Client: The site that interests me has a tryptophan on a strand, with loop residues beside it. The target is a GIY-YIG nuclease family protein from Alteromonadales, and the binder is a 91-residue minibinder.

Target sequence: MRFSHKDKKDERVSSQSTYAFDYPDKLDQAPLGLGVFVLLNEASDVLYVGCAVKSRFEVALSELKGKSAARDVVSYRWFITNDELSANTLKMDWIEKYQPSNQVL

Starting binder: HLSKAEKRAKIQAEKAEIAAIMKVEKEKALAASGGDPEIFAKEIESRGEAAMEPKFEDRDADPDLTEKDVNELQAFLIFLLRQYVKEVEAQ

The predicted pose of the binder on its target:
């Protein structure tokens, strides 16, 4: 399922990437804040939804390199949330919505 | 239609504008945080997001800038925020 532009207007998100960033080549450009990220394939399908809550986005995204979550991934989007609860609830909502093929239950 | 040199100059001018805006927001965040690094980091991230929202969140396509160019500008903002936090943490 492609990333929906309606999700760019979620009230829990205070800031977000305007476009997708290259994965894994542009991980050093990820923000300091906390929130949610999505991993995308060439068709912009959402393959994985994760959180950067206990670690920064760069670290959280880097830890997935070489794992099943990163299979066929070419890019990512980041979404800063107002707090940890918003990040966790947003992640769970988007996992339910997108049913990401690389997501492990 | 821009030459390579004109595109680079436009990107640098956009970066200069971002830096000028964020220098003002840095001063406000320092005042609000009293120099406390954890409070400052939250303040500058929130202020940076709000100040730059018109530039990045609901942006019309600029025919002179590609997605990679816009990503370069957004990455520059993130770089500035990281540098400001490091400066405060080093005090």
């Amino acid at each position: 399922m492609r990333f929906s532009h309606k999700d760019k207007k979620d009230e829990r998100v205070s800031s977000q990437s305007t476009y997708a960033f290259d994965y894994p080549d542009k991980l050093d450009q990820a923000p300091l804040g906390l929130g949610v990220f999505v991993l995308l394939n060439e068709a912009s399908d959402v393959l994985y939804v994760g959180c950067a809550v206990k670690s920064r986005f760069e670290v959280a995204l880097s830890e997935l390199k070489g794992k099943s979550a990163a299979r066929d991934v070419v890019s990512y989007r980041w979404f800063i949330t107002n707090d940890e609860l918003s990040a966790n609830t947003l992640k769970m909502d988007w996992i339910e919505k997108y049913q990401p093929s690389n997501q492990v239950l | 239609h821009l030459s390579k040199a004109e595109k680079r100059a436009k990107i640098q001018a956009e970066k200069a504008e971002i830096a000028a805006i964020m220098k003002v927001e840095k001063e406000k965040a320092l005042a609000a945080s009293g120099g406390d690094p954890e409070i400052f980091a939250k303040e500058i991230e929130s202020r940076g997001e709000a100040a730059m929202e018109p530039k990045f969140e609901d942006r019309d396509a600029d025919p002179d800038l590609t997605e990679k160019d816009v990503n370069e500008l957004q990455a520059f903002l993130i770089f500035l925020l990281r540098q400001y936090v490091k400066e405060v943490e080093a005090q």

How do the two meet?

Consultant: The structures and binding effects here are all predictions, as none of these binders has been made or assayed. Binder helix 3 supplies most of the interface. Its Q74 and I78 rest against that tryptophan, target W78, while E67, V70 and N71 follow the target loop from T18 to F21, and R82 reaches the loop around target L32. From helix 2, E49 meets target S14, S15 and I80, and F56 makes a backbone hydrogen bond to target T18. Each variant is built on the best design so far, the incumbent, and judged against it.

Client: What does E to D at position 67 do?

Consultant: It is predicted to weaken binding sharply. Binder E67 lies against target Y19, and with aspartate no reliable binding arrangement emerges. The charge is unchanged, so the extra reach of glutamate probably matters. E67 stays.

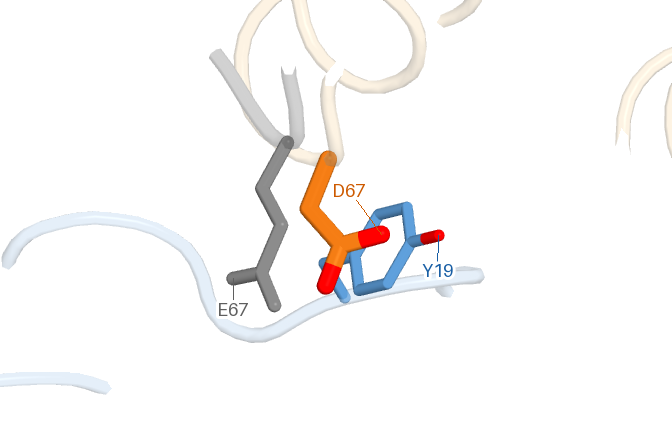
E to D at position 67, with the old side chain in gray, the new one in orange and target Y19 in blue. Dashes in these pictures mark polar contacts in a single prediction; only those that persist from model to model count as bonds in the text.

Client: And D to K at position 60, together with L to I at position 81?

Consultant: That is a predicted gain, and both substitutions enter the incumbent. On helix 2, D60 has no consistent partner, whereas K60 lies against target T18 and Y19, despite the like charge of target K8 nearby. Position 81, on helix 3, only grazes target L32 with either residue. Elsewhere, binder E45 gains a hydrogen bond to the target L32 backbone and contact with I80, and binder Q74 gains a hydrogen bond to target T18 as F56 loses its own. The long lysine looks the likelier contributor, but neither substitution is tried alone.

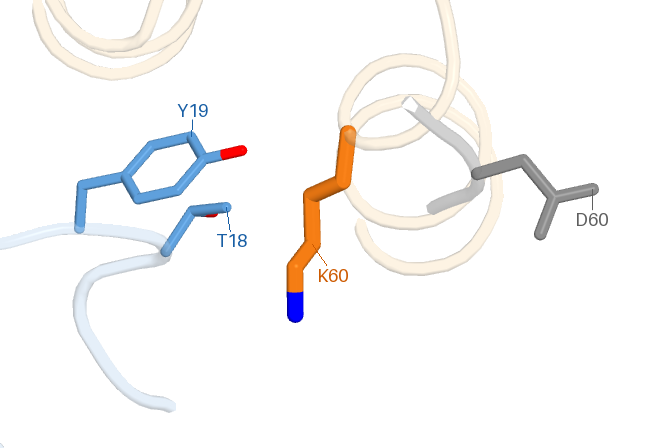
D to K at position 60, beside target T18 and Y19.

Client: How does E to M at position 45 fare?

Consultant: It brings a large predicted loss. From helix 2, E45 hydrogen bonds to the backbone of target L32 and G33 and touches L32 and I80. The methionine variant cannot be placed with confidence, plausibly because a thioether is a poor replacement for a carboxylate facing backbone amides.

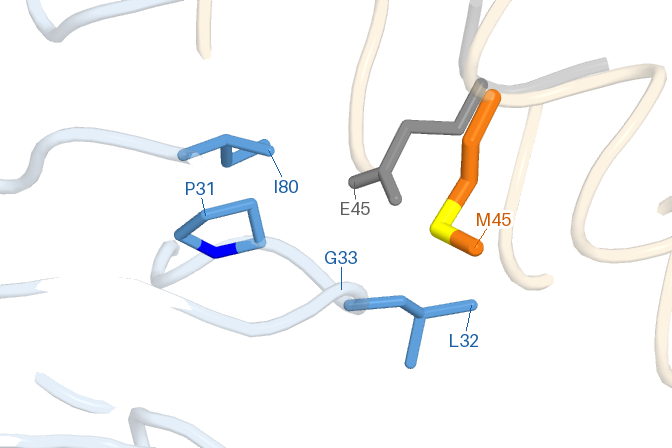
E to M at position 45, with target P31, L32, G33 and I80.

Client: What about A to I at position 75 with I to F at position 78?

Consultant: The pair is predicted to weaken binding greatly. In the incumbent, A75 touches target Q29, and I78 fits against target Q29, P31 and W78. Enlarging both leaves no dependable model of the complex. Crowding along helix 3 is a reasonable guess, though this variant cannot apportion the blame.

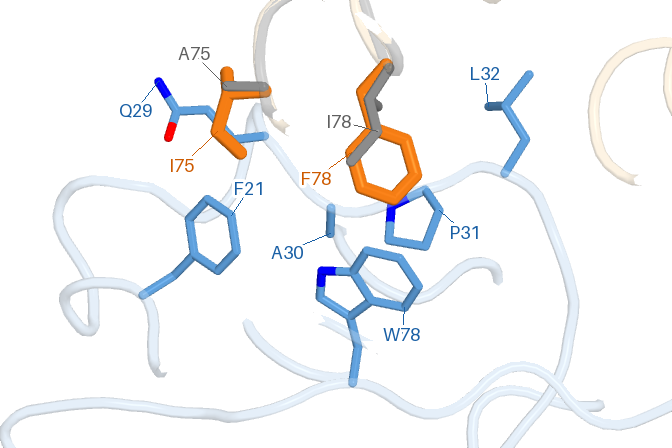
A to I at position 75 and I to F at position 78, near target F21, Q29, P31 and W78.

Client: Suppose we take N to V at position 71 and V to L at position 85?

Consultant: The predicted loss is large. Binder N71 hydrogen bonds to the target A20 backbone and touches F21, while V85, farther along helix 3, meets target L32. The variant's placement is uncertain. A valine side chain cannot make that hydrogen bond, but the bigger leucine may also contribute.

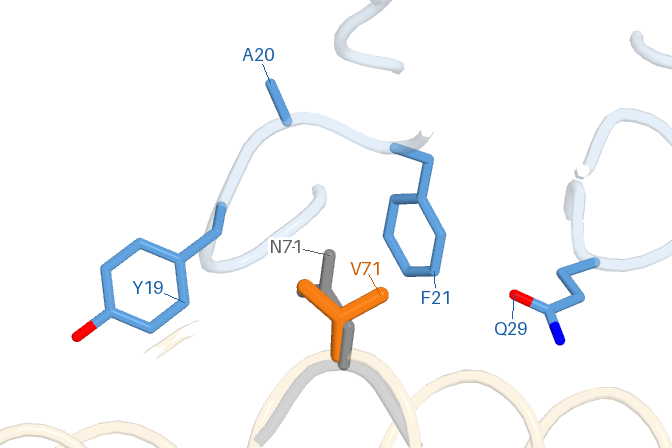
N to V at position 71, with target Y19, A20, F21 and Q29.

Client: What comes of Q to S at position 74 plus A to L at position 75?

Consultant: Binding is predicted to be far weaker. Binder Q74 hydrogen bonds to the backbone of target Q16 and T18 and to the T18 side chain, and rests on S17 and W78. Its neighbor A75 sits against target Q29. No convincing complex remains. Serine may be too short and leucine too bulky, but their effects are not separated.

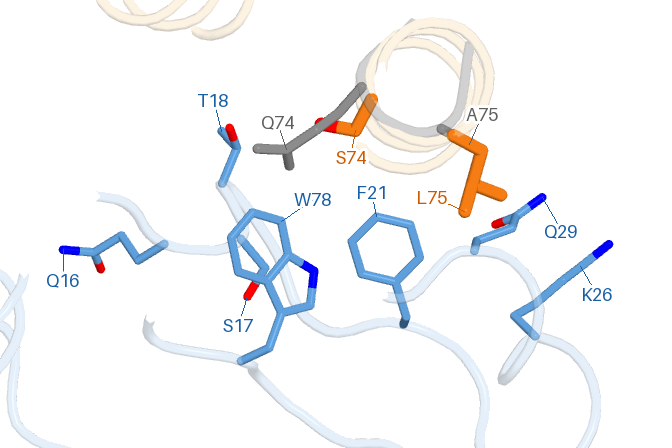
Q to S at position 74 and A to L at position 75, among target Q16, S17, T18, Q29 and W78.

Client: And V to L at position 70?

Consultant: This is predicted to weaken binding severely. Binder V70 nestles against target T18 and Y19, and with leucine the binder has no trustworthy position on the target. Both residues are hydrophobic, which suggests that the compact shape of valine is what suits this loop.

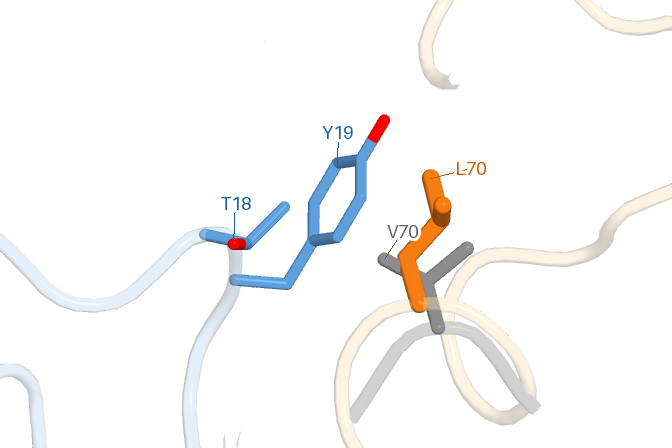
V to L at position 70, next to target T18 and Y19.

Client: What does A to I at position 75 do by itself?

Consultant: It gives a large predicted loss. Isoleucine keeps alanine's contact with target Q29 and adds F21, but binder E45 loses its hydrogen bond to the target L32 backbone. The added bulk may shift how the binder sits, so a new local contact need not help overall. This substitution is harmful even without phenylalanine at binder position 78.

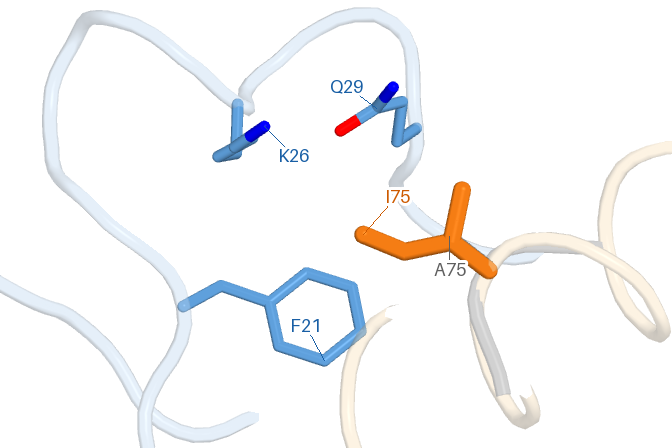
A to I at position 75, with target F21, K26 and Q29.

Client: How about R to L at position 82?

Consultant: A steep loss is predicted. Binder R82 hydrogen bonds to the backbone of target D28 and A30, leans on L32 and forms a salt bridge with E58. Leucine yields no credible docked structure, presumably because it can supply hydrophobic contact but none of the polar interactions.

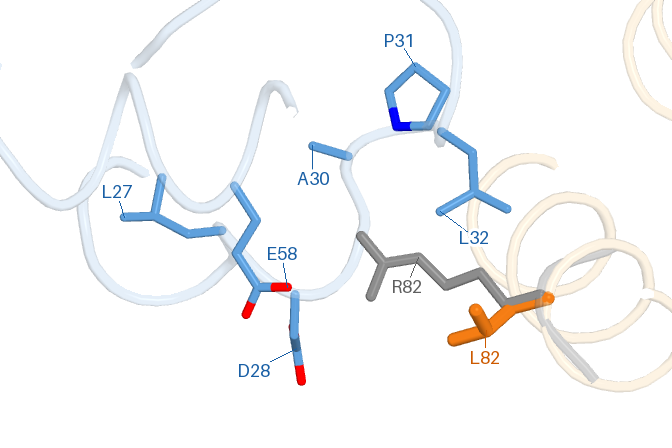
R to L at position 82, near target D28, A30, L32 and E58.

Client: What happens with N to Q at position 71?

Consultant: It is predicted to weaken binding greatly. Asparagine reaches the target A20 backbone and F21, whereas glutamine leaves the binding mode unresolved. The amide is retained, so I infer that one more methylene carries it out of position.

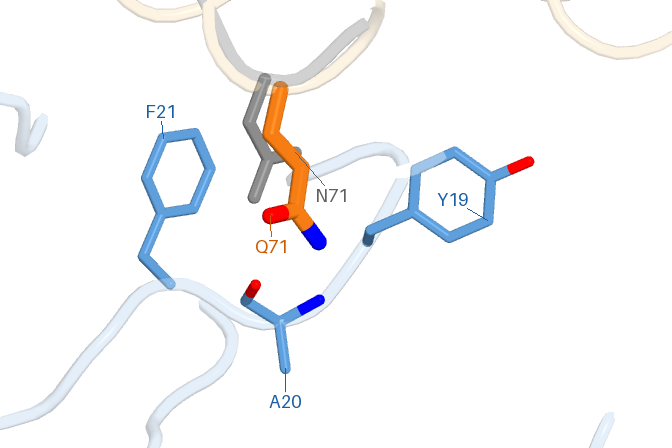
N to Q at position 71, beside target Y19, A20 and F21.

Client: And I to W at position 78?

Consultant: That is a predicted loss, though a less drastic one. Binder I78 contacts target Q29, P31 and W78. The new tryptophan keeps P31 but exchanges the others for target L32 and I80. Binder E49 gains a hydrogen bond to target S14 and contact with I80, but binder E45 loses its L32 backbone bond and I80 contact, and R82 loses its salt bridge to target E58. The large ring seems to rearrange the surrounding interface, and isoleucine stays.

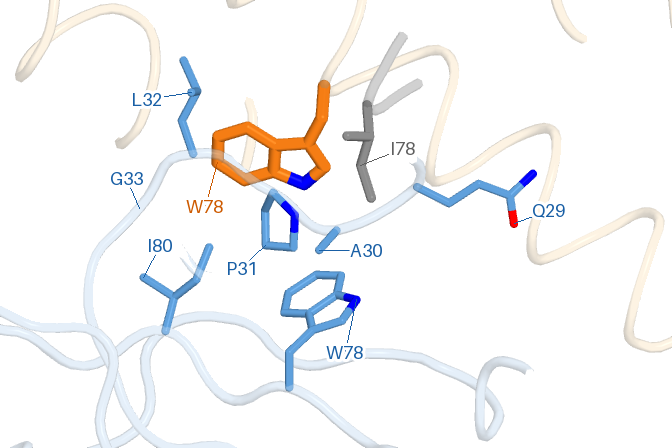
I to W at binder position 78, with target Q29, P31, L32, W78 and I80.

Client: Where does V to Y at position 70 land?

Consultant: Far below the incumbent in predicted binding. Tyrosine keeps valine's contact with target Y19 but gives up T18. The hydrogen bonds from binder Q74 to the target T18 side chain and from binder E45 to the target L32 backbone also go. As with leucine, the likely trouble is limited room.

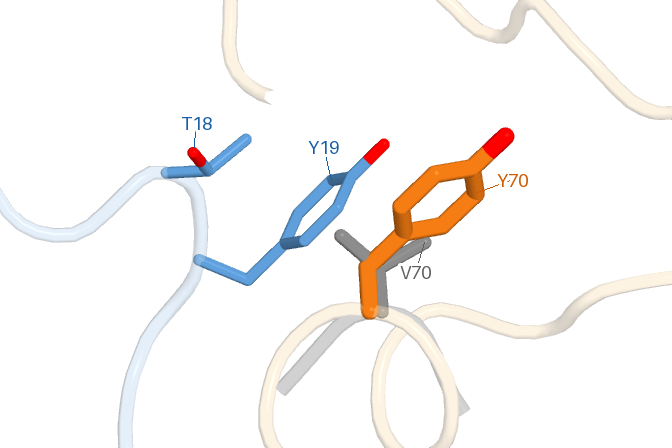
V to Y at position 70, alongside target T18 and Y19.

Client: What about N to L at position 71?

Consultant: The result is a heavy predicted loss. Leucine resembles asparagine in outline, but its side chain cannot hydrogen bond to the target A20 backbone, and no well-defined complex appears. Taken with the other variants here, this suggests a need for both polarity and a particular length.

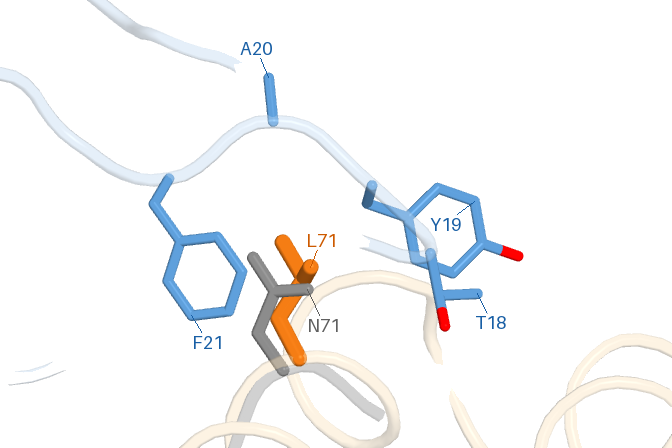
N to L at position 71, with target T18, Y19, A20 and F21.

Client: How does Q to T at position 74 compare?

Consultant: It is predicted to weaken binding sharply. The glutamine's network with target Q16 and T18 gives way to an uncertain placement of the whole binder. Threonine, like serine, is polar but probably too short to span the gap, and here no second substitution shares the blame.

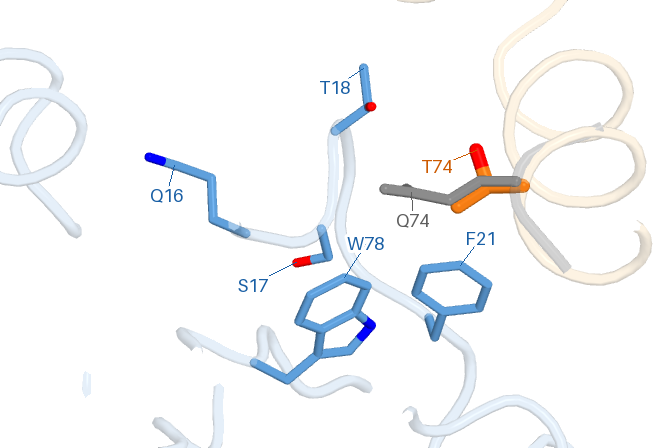
Q to T at position 74, among target Q16, S17, T18, F21 and W78.

Client: And R to K at position 82?

Consultant: It is predicted to strengthen binding, and K82 joins the incumbent. Lysine preserves the hydrogen bonds to the target D28 and A30 backbone and the contact with L32, without the E58 salt bridge. Set beside leucine, this suggests that donating to the backbone carbonyls matters more than the bridge. The contacts do not explain why lysine surpasses arginine.

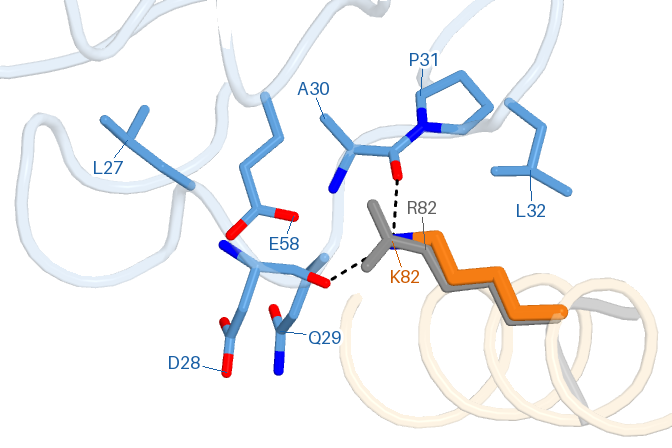
R to K at position 82, near target D28, A30, L32 and E58.

Client: What does E to F at position 49 do?

Consultant: It brings a large predicted gain and is carried forward. In the incumbent, E49 on helix 2 touches target S15 and I80. Phenylalanine keeps both and extends to target P31 and W78, a largely nonpolar patch that probably suits an aromatic ring better than a carboxylate. Target T18 also gains contact with binder F56, a hydrogen bond with N71 and, through its backbone, one with K60. Binder E45 loses contact with target I80.

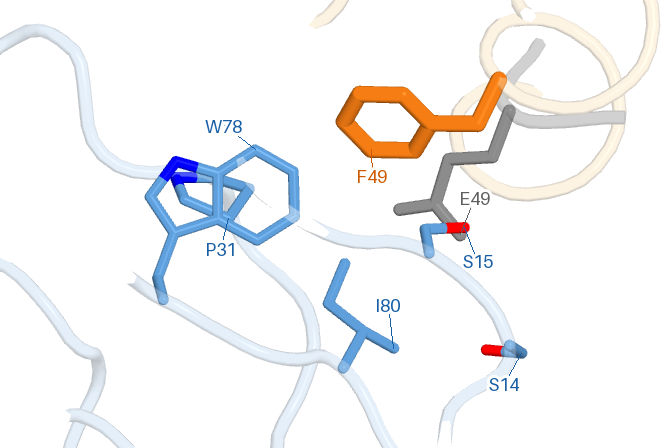
E to F at position 49, with target S14, S15, P31, W78 and I80.

Client: Which design is best overall?

Consultant: The one carrying F49, K60, I81 and K82, which is predicted to bind far more strongly than the start and has a confidently modelled interface.

Its sequence: HLSKAEKRAKIQAEKAEIAAIMKVEKEKALAASGGDPEIFAKEIESRGFAAMEPKFEDRKADPDLTEKDVNELQAFLIFLIKQYVKEVEAQ

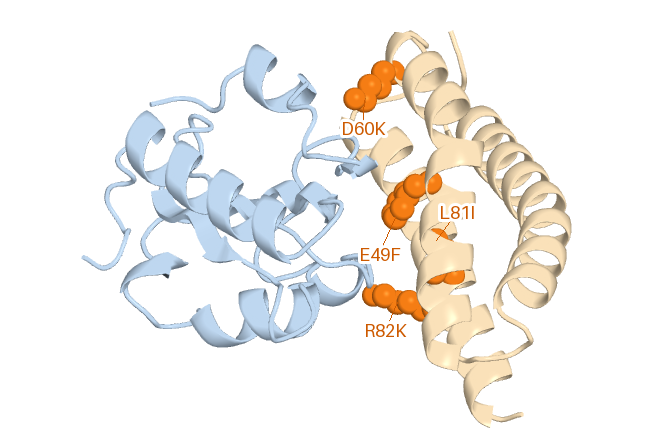
The whole final complex, with the target in pale blue, the binder in pale orange and side chains that differ from the start as orange spheres.

Client: So what does this target want from a binder?

Consultant: The predictions favor a hydrophobic center flanked by side chains that hydrogen bond to the target's backbone. At the center, an aromatic F49 and a medium-sized I78 on the binder cover target P31 and W78. On one flank, binder N71 and Q74 present amides of suitable length to the target stretch from Q16 to A20, with a compact V70 and the long chains of E67 and K60 against target Y19. The support for K60 is shared with I81. On the other flank, the binder's E45 carboxylate engages target L32 and G33, and its K82 amine engages target D28 and A30.

They disfavor extra bulk at binder positions 70, 75 and 78, shorter side chains at 67 and 74, a longer one at 71, and hydrophobic replacements at 45, 71 and 82. Added hydrophobic surface is favored at position 49, where it reaches the nonpolar patch while the surrounding hydrogen bonds stay in place.